# Shaping a minibinder for a Siphonobacter NadR/Ttd14 protein

A lone tryptophan shares a helical surface with several tyrosines on the target, a NadR/Ttd14 AAA domain-containing protein from Siphonobacter.

Target sequence: MRKKIVLMGPPSTGKTTLARQLAEYFQTNWIEEYGRLYCERFGNDCDAMDHCHIAAGQLYYEELGMLASTHPLLFCDTDVVVTQTFAELYLGECPAIVQAWAAQYHYPLTLLLSPDVPWVQDNLRLFADRREWHFNRLRELLERYQRPYVLISGSYEQRFQQAIAAVETLLREPSANIG

Starting 63-residue minibinder: MTEEEVAELASEKIFAIIAARLESGDEESDEETLEAIFELYRAFKKAYRDGDDEKIEELLNFR

A model of the two together, with the target as the first chain:
Amino acid sequence: MRKKIVLMGPPSTGKTTLARQLAEYFQTNWIEEYGRLYCERFGNDCDAMDHCHIAAGQLYYEELGMLASTHPLLFCDTDVVVTQTFAELYLGECPAIVQAWAAQYHYPLTLLLSPDVPWVQDNLRLFADRREWHFNRLRELLERYQRPYVLISGSYEQRFQQAIAAVETLLREPSANIG
Amino acid sequence: MTEEEVAELASEKIFAIIAARLESGDEESDEETLEAIFELYRAFKKAYRDGDDEKIEELLNFR
Repeated sequence: MRKKIVLMGPPSTGKTTLARQLAEYFQTNWIEEYGRLYCERFGNDCDAMDHCHIAAGQLYYEELGMLASTHPLLFCDTDVVVTQTFAELYLGECPAIVQAWAAQYHYPLTLLLSPDVPWVQDNLRLFADRREWHFNRLRELLERYQRPYVLISGSYEQRFQQAIAAVETLLREPSANIG
Repeated sequence: MTEEEVAELASEKIFAIIAARLESGDEESDEETLEAIFELYRAFKKAYRDGDDEKIEELLNFR
């Protein structure tokens, strides 16, 4: 059975680049963020039905990615939890079916990318922005849905090495108690 | 129907279409499936905005 490894993070945290690099390193495939393709075609002003559509499309990409290879790993650039956070940010609420899917699908490992430097907190707190809120909300949902995750931070090279280590740990010890 | 009710029904219908298309295994169908999803979603959105419950029912039976 193939293991889906999800990459999450606020915008501009390098998750797409990291997903592609990991797929190349492990010699497997990866799936793109459906929401990016959707918004390029239809614009960024998304209502409830747009978010439902994006969530369904992301799940479709996962199934296509699972069928495209027999390699034990599949890297996913986001999943429905990310769609839930965008619905919450832009609509103030999330459609029930999107929440149901976010809670329903379970992944053995999620790589959560921090917004640059998570330890420079006090100054950033004075100018709270959507990236910090988004990061904290993703972490909260991963914990609520009992999704195992590893925090990824630092330079691009440090993030790459941290991600490789997390994936290799998963492959060596498929048991749930790694952290 | 409310916007949330239509959105839920549309999403369930779209997911069912995705599942059926994946079972067919037709590679050409992936692009057709993506286009069908876009068009069907837009049709649900228009039908909701127009208050056209008959059209919503028709869309729920699309294959």

All structures and binding effects here are computed, and none is measured.

## 1. Asp30 to Ile, Arg42 to Ala

Does changing Asp30 to Ile and Arg42 to Ala, both in the binder's second helix, improve binding? The starting design has no reliable pose, so their contacts are unknown.

No, the predicted effect is roughly neutral. This mutant cannot be placed reliably either, and the start remains the running best.

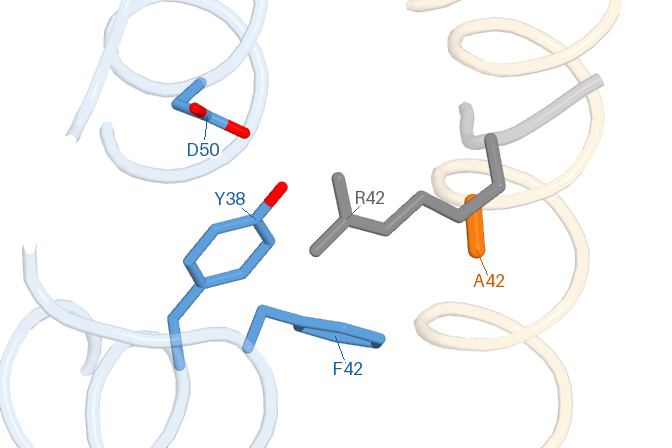
Arg42 to Ala near target Tyr38, Phe42 and Asp50, with the old side chain gray, the new one orange and target residues blue. The close-ups each come from a single predicted structure, whose polar contacts are dashed; the text goes by what most predictions agree on, which may be fewer bonds.

## 2. Ala7 to Val, Lys45 to Trp

Is the binder better with Ala7 to Val in its first helix and Lys45 to Trp in its second, neither having known contacts?

No, it is predicted to be worse. With the pose still uncertain, contacts cannot explain why.

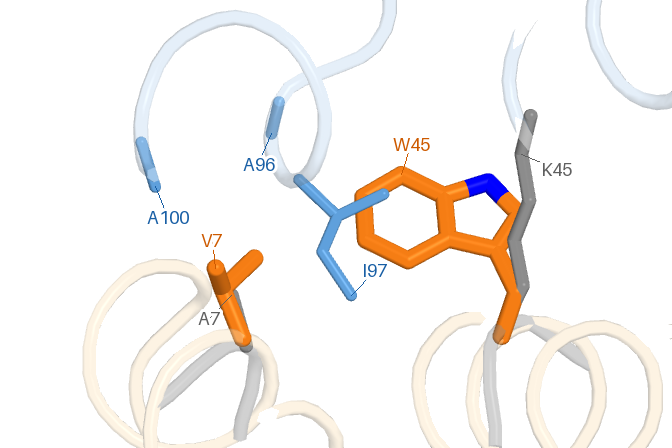
Ala7 to Val and Lys45 to Trp near target Ala96, Ile97 and Ala100, with the old binder overlaid on the new pose.

## 3. Ala7 to Gly, Asp30 to Ile

Is it deleterious to change Ala7 to Gly and Asp30 to Ile in the still unplaced binder?

No, the predicted advantage is large, and this mutant becomes the running best. A definite pose emerges, with Gly7 grazing target Met49 and Cys52, and Ile30 brushing target Tyr61 and Leu64. Glycine may let the first helix approach closely, although neither mutation is tested alone.

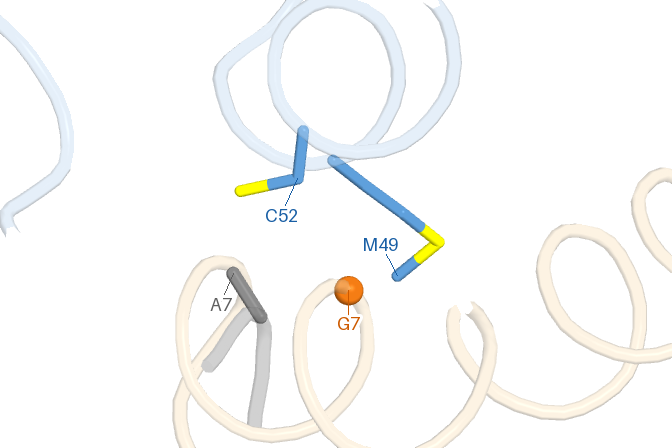
Ala7 to Gly beside target Met49 and Cys52.

## 4. Glu8 to Val, Leu34 to Val

How would Glu8 to Val and Leu34 to Val change the interaction? Glu8 rests on target Ile97, and Leu34 on target Tyr34 and Tyr61.

They are predicted to strengthen it, and both carry forward. Val8 touches target Cys52 as well as Ile97, while Val34 only skims target Tyr61. Removing a charge from a nonpolar patch plausibly contributes to the pair's gain.

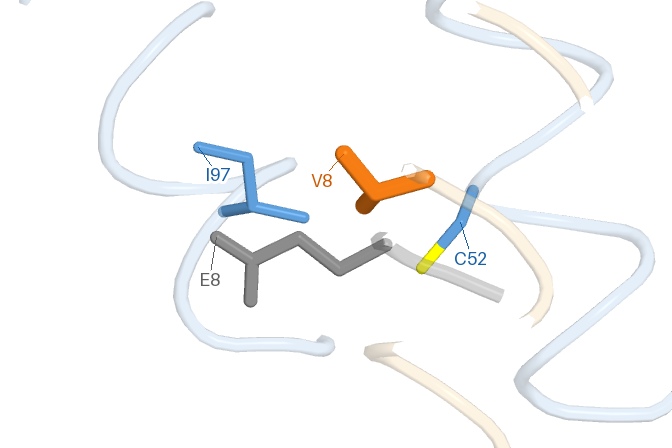
Glu8 to Val beside target Cys52 and Ile97.

## 5. Tyr41 to Ser

Suppose Tyr41 to Ser were present: would the binder be poorer? This second-helix tyrosine lies against target Tyr38, Met49 and His53, hydrogen-bonding to Asp50 and the backbone of Met49 and Asp50.

Yes, it is predicted to be far poorer. Serine hydrogen-bonds to target Tyr38 and touches His53, but seems too short to replace the ring or its hydrogen bonds.

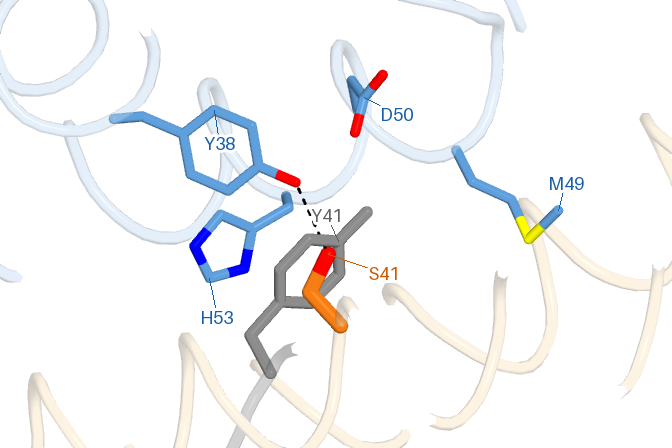
Tyr41 to Ser among target Tyr38, Met49, Asp50 and His53.

## 6. Glu3 to Arg, Phe15 to Gln, Tyr48 to Phe

Do Glu3 to Arg, Phe15 to Gln and Tyr48 to Phe improve binding? Glu3 meets target Ala48, Met49 and the like-charged Asp47. Phe15 covers target His53, Ala56, Gly57 and Tyr60, while Tyr48 touches target Met49.

No, predicted binding is much worse, and no reliable pose remains. Putting a polar amide where a ring packed is a plausible cause, though all three mutations may contribute.

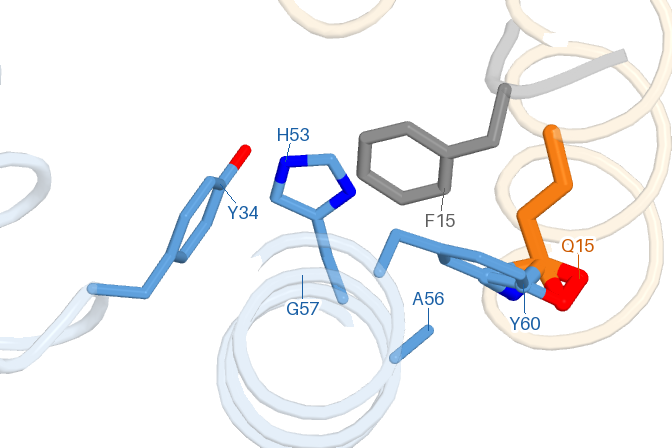
Phe15 to Gln near target Tyr34, His53, Ala56, Gly57 and Tyr60.

## 7. Thr33 to Leu, Ile37 to Met, Phe38 to Leu

Is a mutant with Thr33 to Leu, Ile37 to Met and Phe38 to Leu the better binder? On the second helix, Thr33 has no steady partner, Ile37 grazes target Tyr34 and His53, and Phe38 meets target Tyr34, Leu37, Tyr38, Arg41 and Phe42.

Yes, it is predicted to be better and becomes the running best. Leu33 brushes target Leu64, Met37 lies against target Tyr34 and Tyr60, and Leu38 keeps all the ring's partners except Arg41. Broader nonpolar packing probably explains the combined gain.

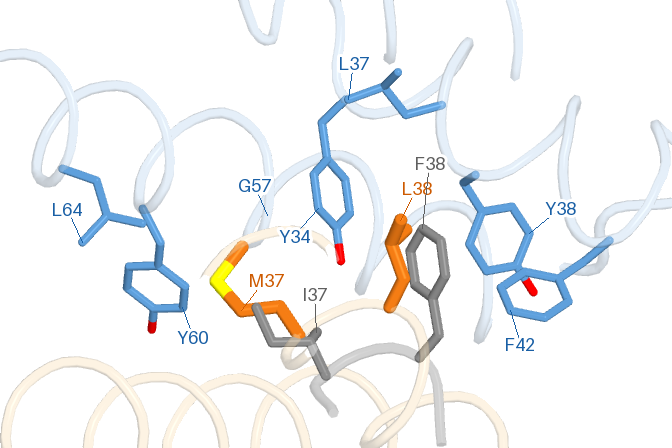
Phe38 to Leu and Ile37 to Met among target Tyr34, Leu37, Tyr38, Phe42 and Tyr60.

## 8. Leu38 to Val

Is Leu38 to Val deleterious, where leucine nestles among target Tyr34, Leu37, Tyr38 and Phe42?

Yes, the predicted loss is large. Valine keeps the aromatic neighbours but misses target Leu37, suggesting that it is too short for this pocket.

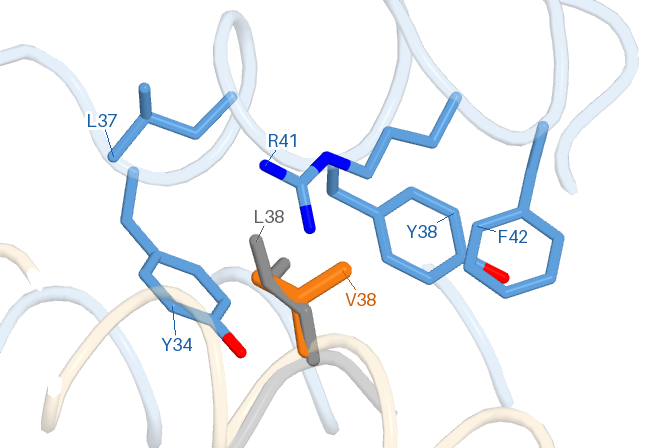
Leu38 to Val among target Tyr34, Leu37, Tyr38, Arg41 and Phe42.

## 9. Leu38 to Phe

How would Leu38 to Phe, in that same pocket, change the interaction?

It is expected to change little, so leucine stays. Phenylalanine reaches the same partners, including target Leu37, so either side chain seems long enough. This reversal suggests that the gain in mutant 7 comes mainly from Leu33, Met37 or both.

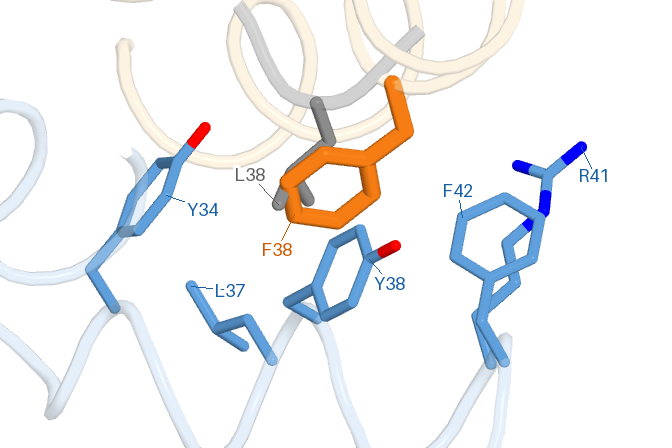
Leu38 to Phe among target Tyr34, Leu37, Tyr38, Arg41 and Phe42.

## 10. Glu3 to Met, Phe15 to Leu

Suppose Glu3 to Met and Phe15 to Leu were present: would the binder be poorer? Glu3 sits by target Asp47 and Met49, and Phe15 now rests on target Tyr60, Glu63 and Leu64.

Yes, it is modelled as far poorer. Met3 touches target Asp47 and Met49 without charge repulsion, and Leu15 shifts to target Ala56, Tyr60 and Trp101. Binder Ser11 loses its hydrogen bond to target His53, so the pair may unsettle the first helix.

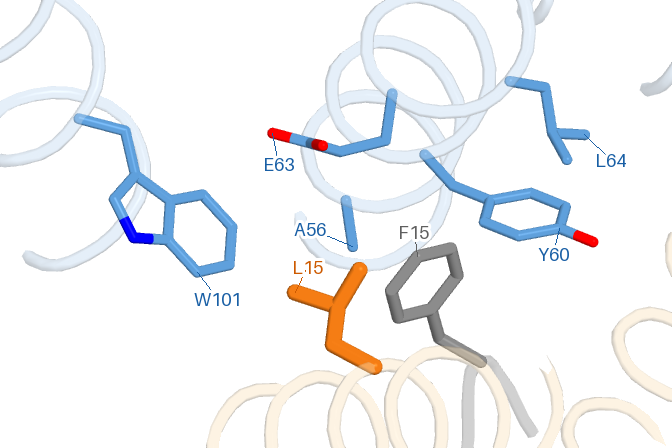
Phe15 to Leu near target Ala56, Tyr60, Glu63, Leu64 and Trp101.

## 11. Val6 to Leu, Gly7 to Tyr, Arg42 to Ile

Do Val6 to Leu, Gly7 to Tyr and Arg42 to Ile improve binding? Val6 rests on target Met49, which Gly7 grazes. Arg42 touches target Phe42 and Tyr38, hydrogen-bonding to the latter.

No, predicted binding is much worse. Leu6 and Ile42 keep their packing partners, though the hydrogen bond goes. Tyr7 meets target Met49, Cys52 and His53, but binder Glu4 and Val8 lose contacts, suggesting that its bulk pushes the helix away.

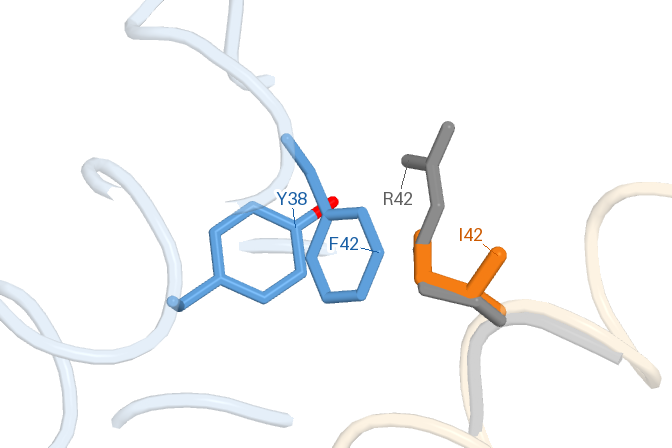
Arg42 to Ile beside target Tyr38 and Phe42.

## 12. Glu3 to Tyr, Ser11 to Trp, Val34 to Tyr

Is the binder better with Glu3 to Tyr, Ser11 to Trp and Val34 to Tyr? Glu3 neighbours target Asp47 and Met49, Ser11 hydrogen-bonds to target His53, and Val34 touches target Tyr34 and Tyr61.

No, it is predicted to be far worse and cannot be placed reliably. The large rings may crowd the interface, but no single culprit is identifiable.

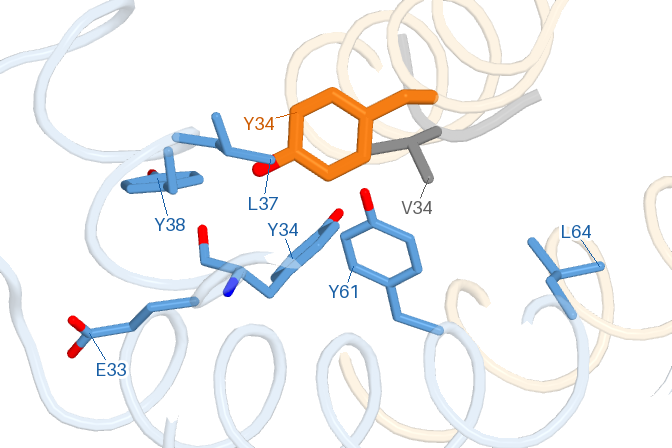
Val34 to Tyr, overlaid on the earlier design's pose, near target Glu33, Tyr34, Leu37, Tyr38, Tyr61 and Leu64.

## 13. Arg42 to Gln

Is Arg42 to Gln deleterious, given that arginine leans on target Phe42 and hydrogen-bonds to Tyr38?

No, it is predicted to be neutral, and arginine stays. Glutamine preserves both interactions, suggesting that the charge is dispensable.

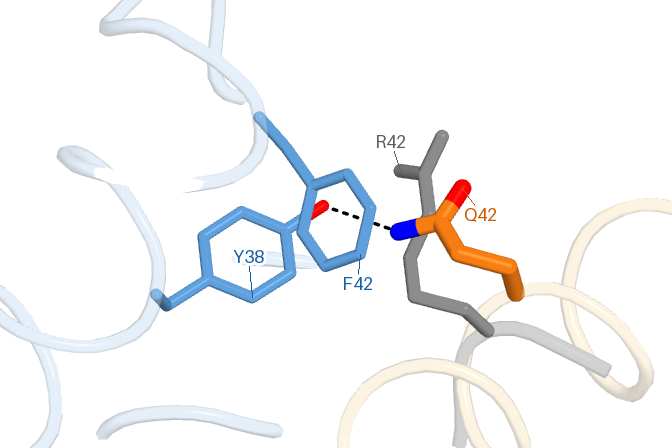
Arg42 to Gln beside target Tyr38 and Phe42.

## 14. Glu12 to Phe

How would Glu12 to Phe change the interaction? This first-helix glutamate only skims target Tyr60.

It is predicted to strengthen it, giving a new running best. Phe12 settles against target Trp101, probably covering that nonpolar ring better than a carboxylate can. Binder Phe15 also regains target Ala56 and Gly57.

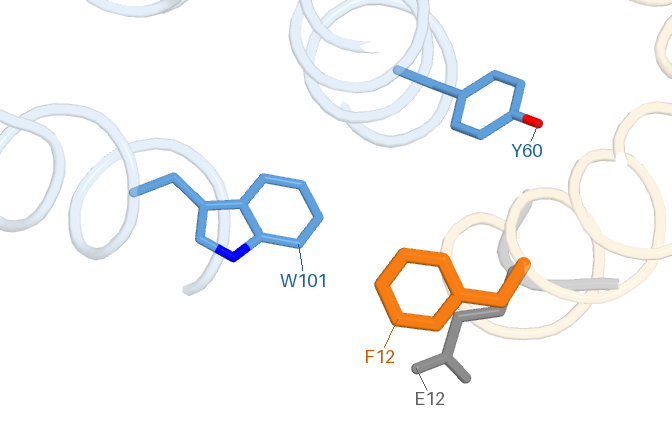
Glu12 to Phe beside target Tyr60 and Trp101.

## 15. Arg42 to Gln alongside Phe12

Suppose Arg42 to Gln were present now: would the binder be poorer? Arginine still touches target Phe42 and hydrogen-bonds to Tyr38.

No, it is predicted to be about as good, and the running best stands. Glutamine keeps target Phe42 but loses the hydrogen bond, which therefore seems to matter little.

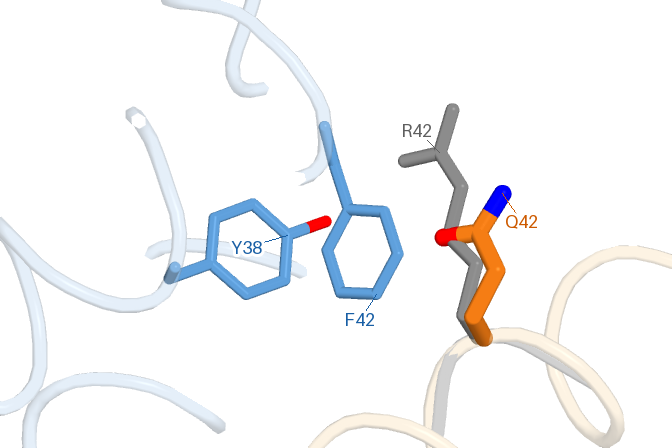
Arg42 to Gln near target Tyr38 and Phe42.

## What does this target want from a binder?

The overall best is mutant 14, predicted to bind far better than the start. It carries the new residues Gly7, Val8, Phe12, Ile30, Leu33, Val34, Met37 and Leu38.

Final sequence: MTEEEVGVLASFKIFAIIAARLESGDEESIEELVEAMLELYRAFKKAYRDGDDEKIEELLNFR

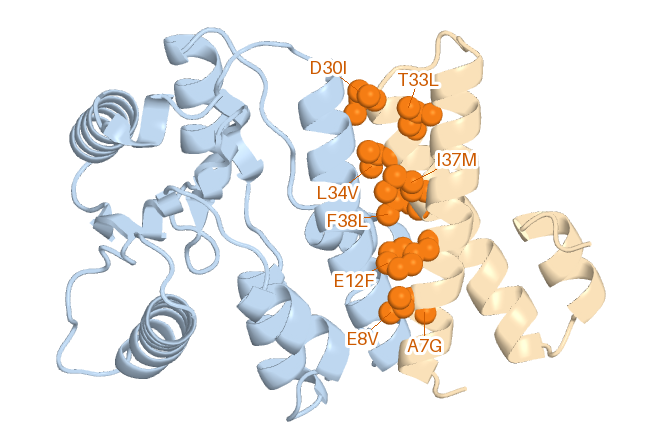
The final complex, with the target pale blue, the binder pale orange and side chains that differ from the start as orange spheres.

The predictions most clearly favor tyrosine at binder position 41, packing and hydrogen-bonding around target Asp50; leucine or phenylalanine at 38, reaching target Leu37; and phenylalanine at 12, against target Trp101.

Less directly, they favor a first helix with tiny Gly7, nonpolar Val8, small hydrogen-bonding Ser11 and aromatic Phe15. On the second helix, they favor nonpolar side chains at 30, 33, 34 and 37 facing target Tyr34, Tyr60, Tyr61 and Leu64, while binder position 42 accepts arginine or glutamine. Modelled salt bridges, not tested separately, link binder Glu35 and Glu39 to target Arg41, and binder Lys45 and Arg49 to target Asp47.

The predictions argue against short side chains at binder positions 38 and 41 and, more tentatively, against losing the ring at 15 or adding bulky rings at 7, 11 and 34.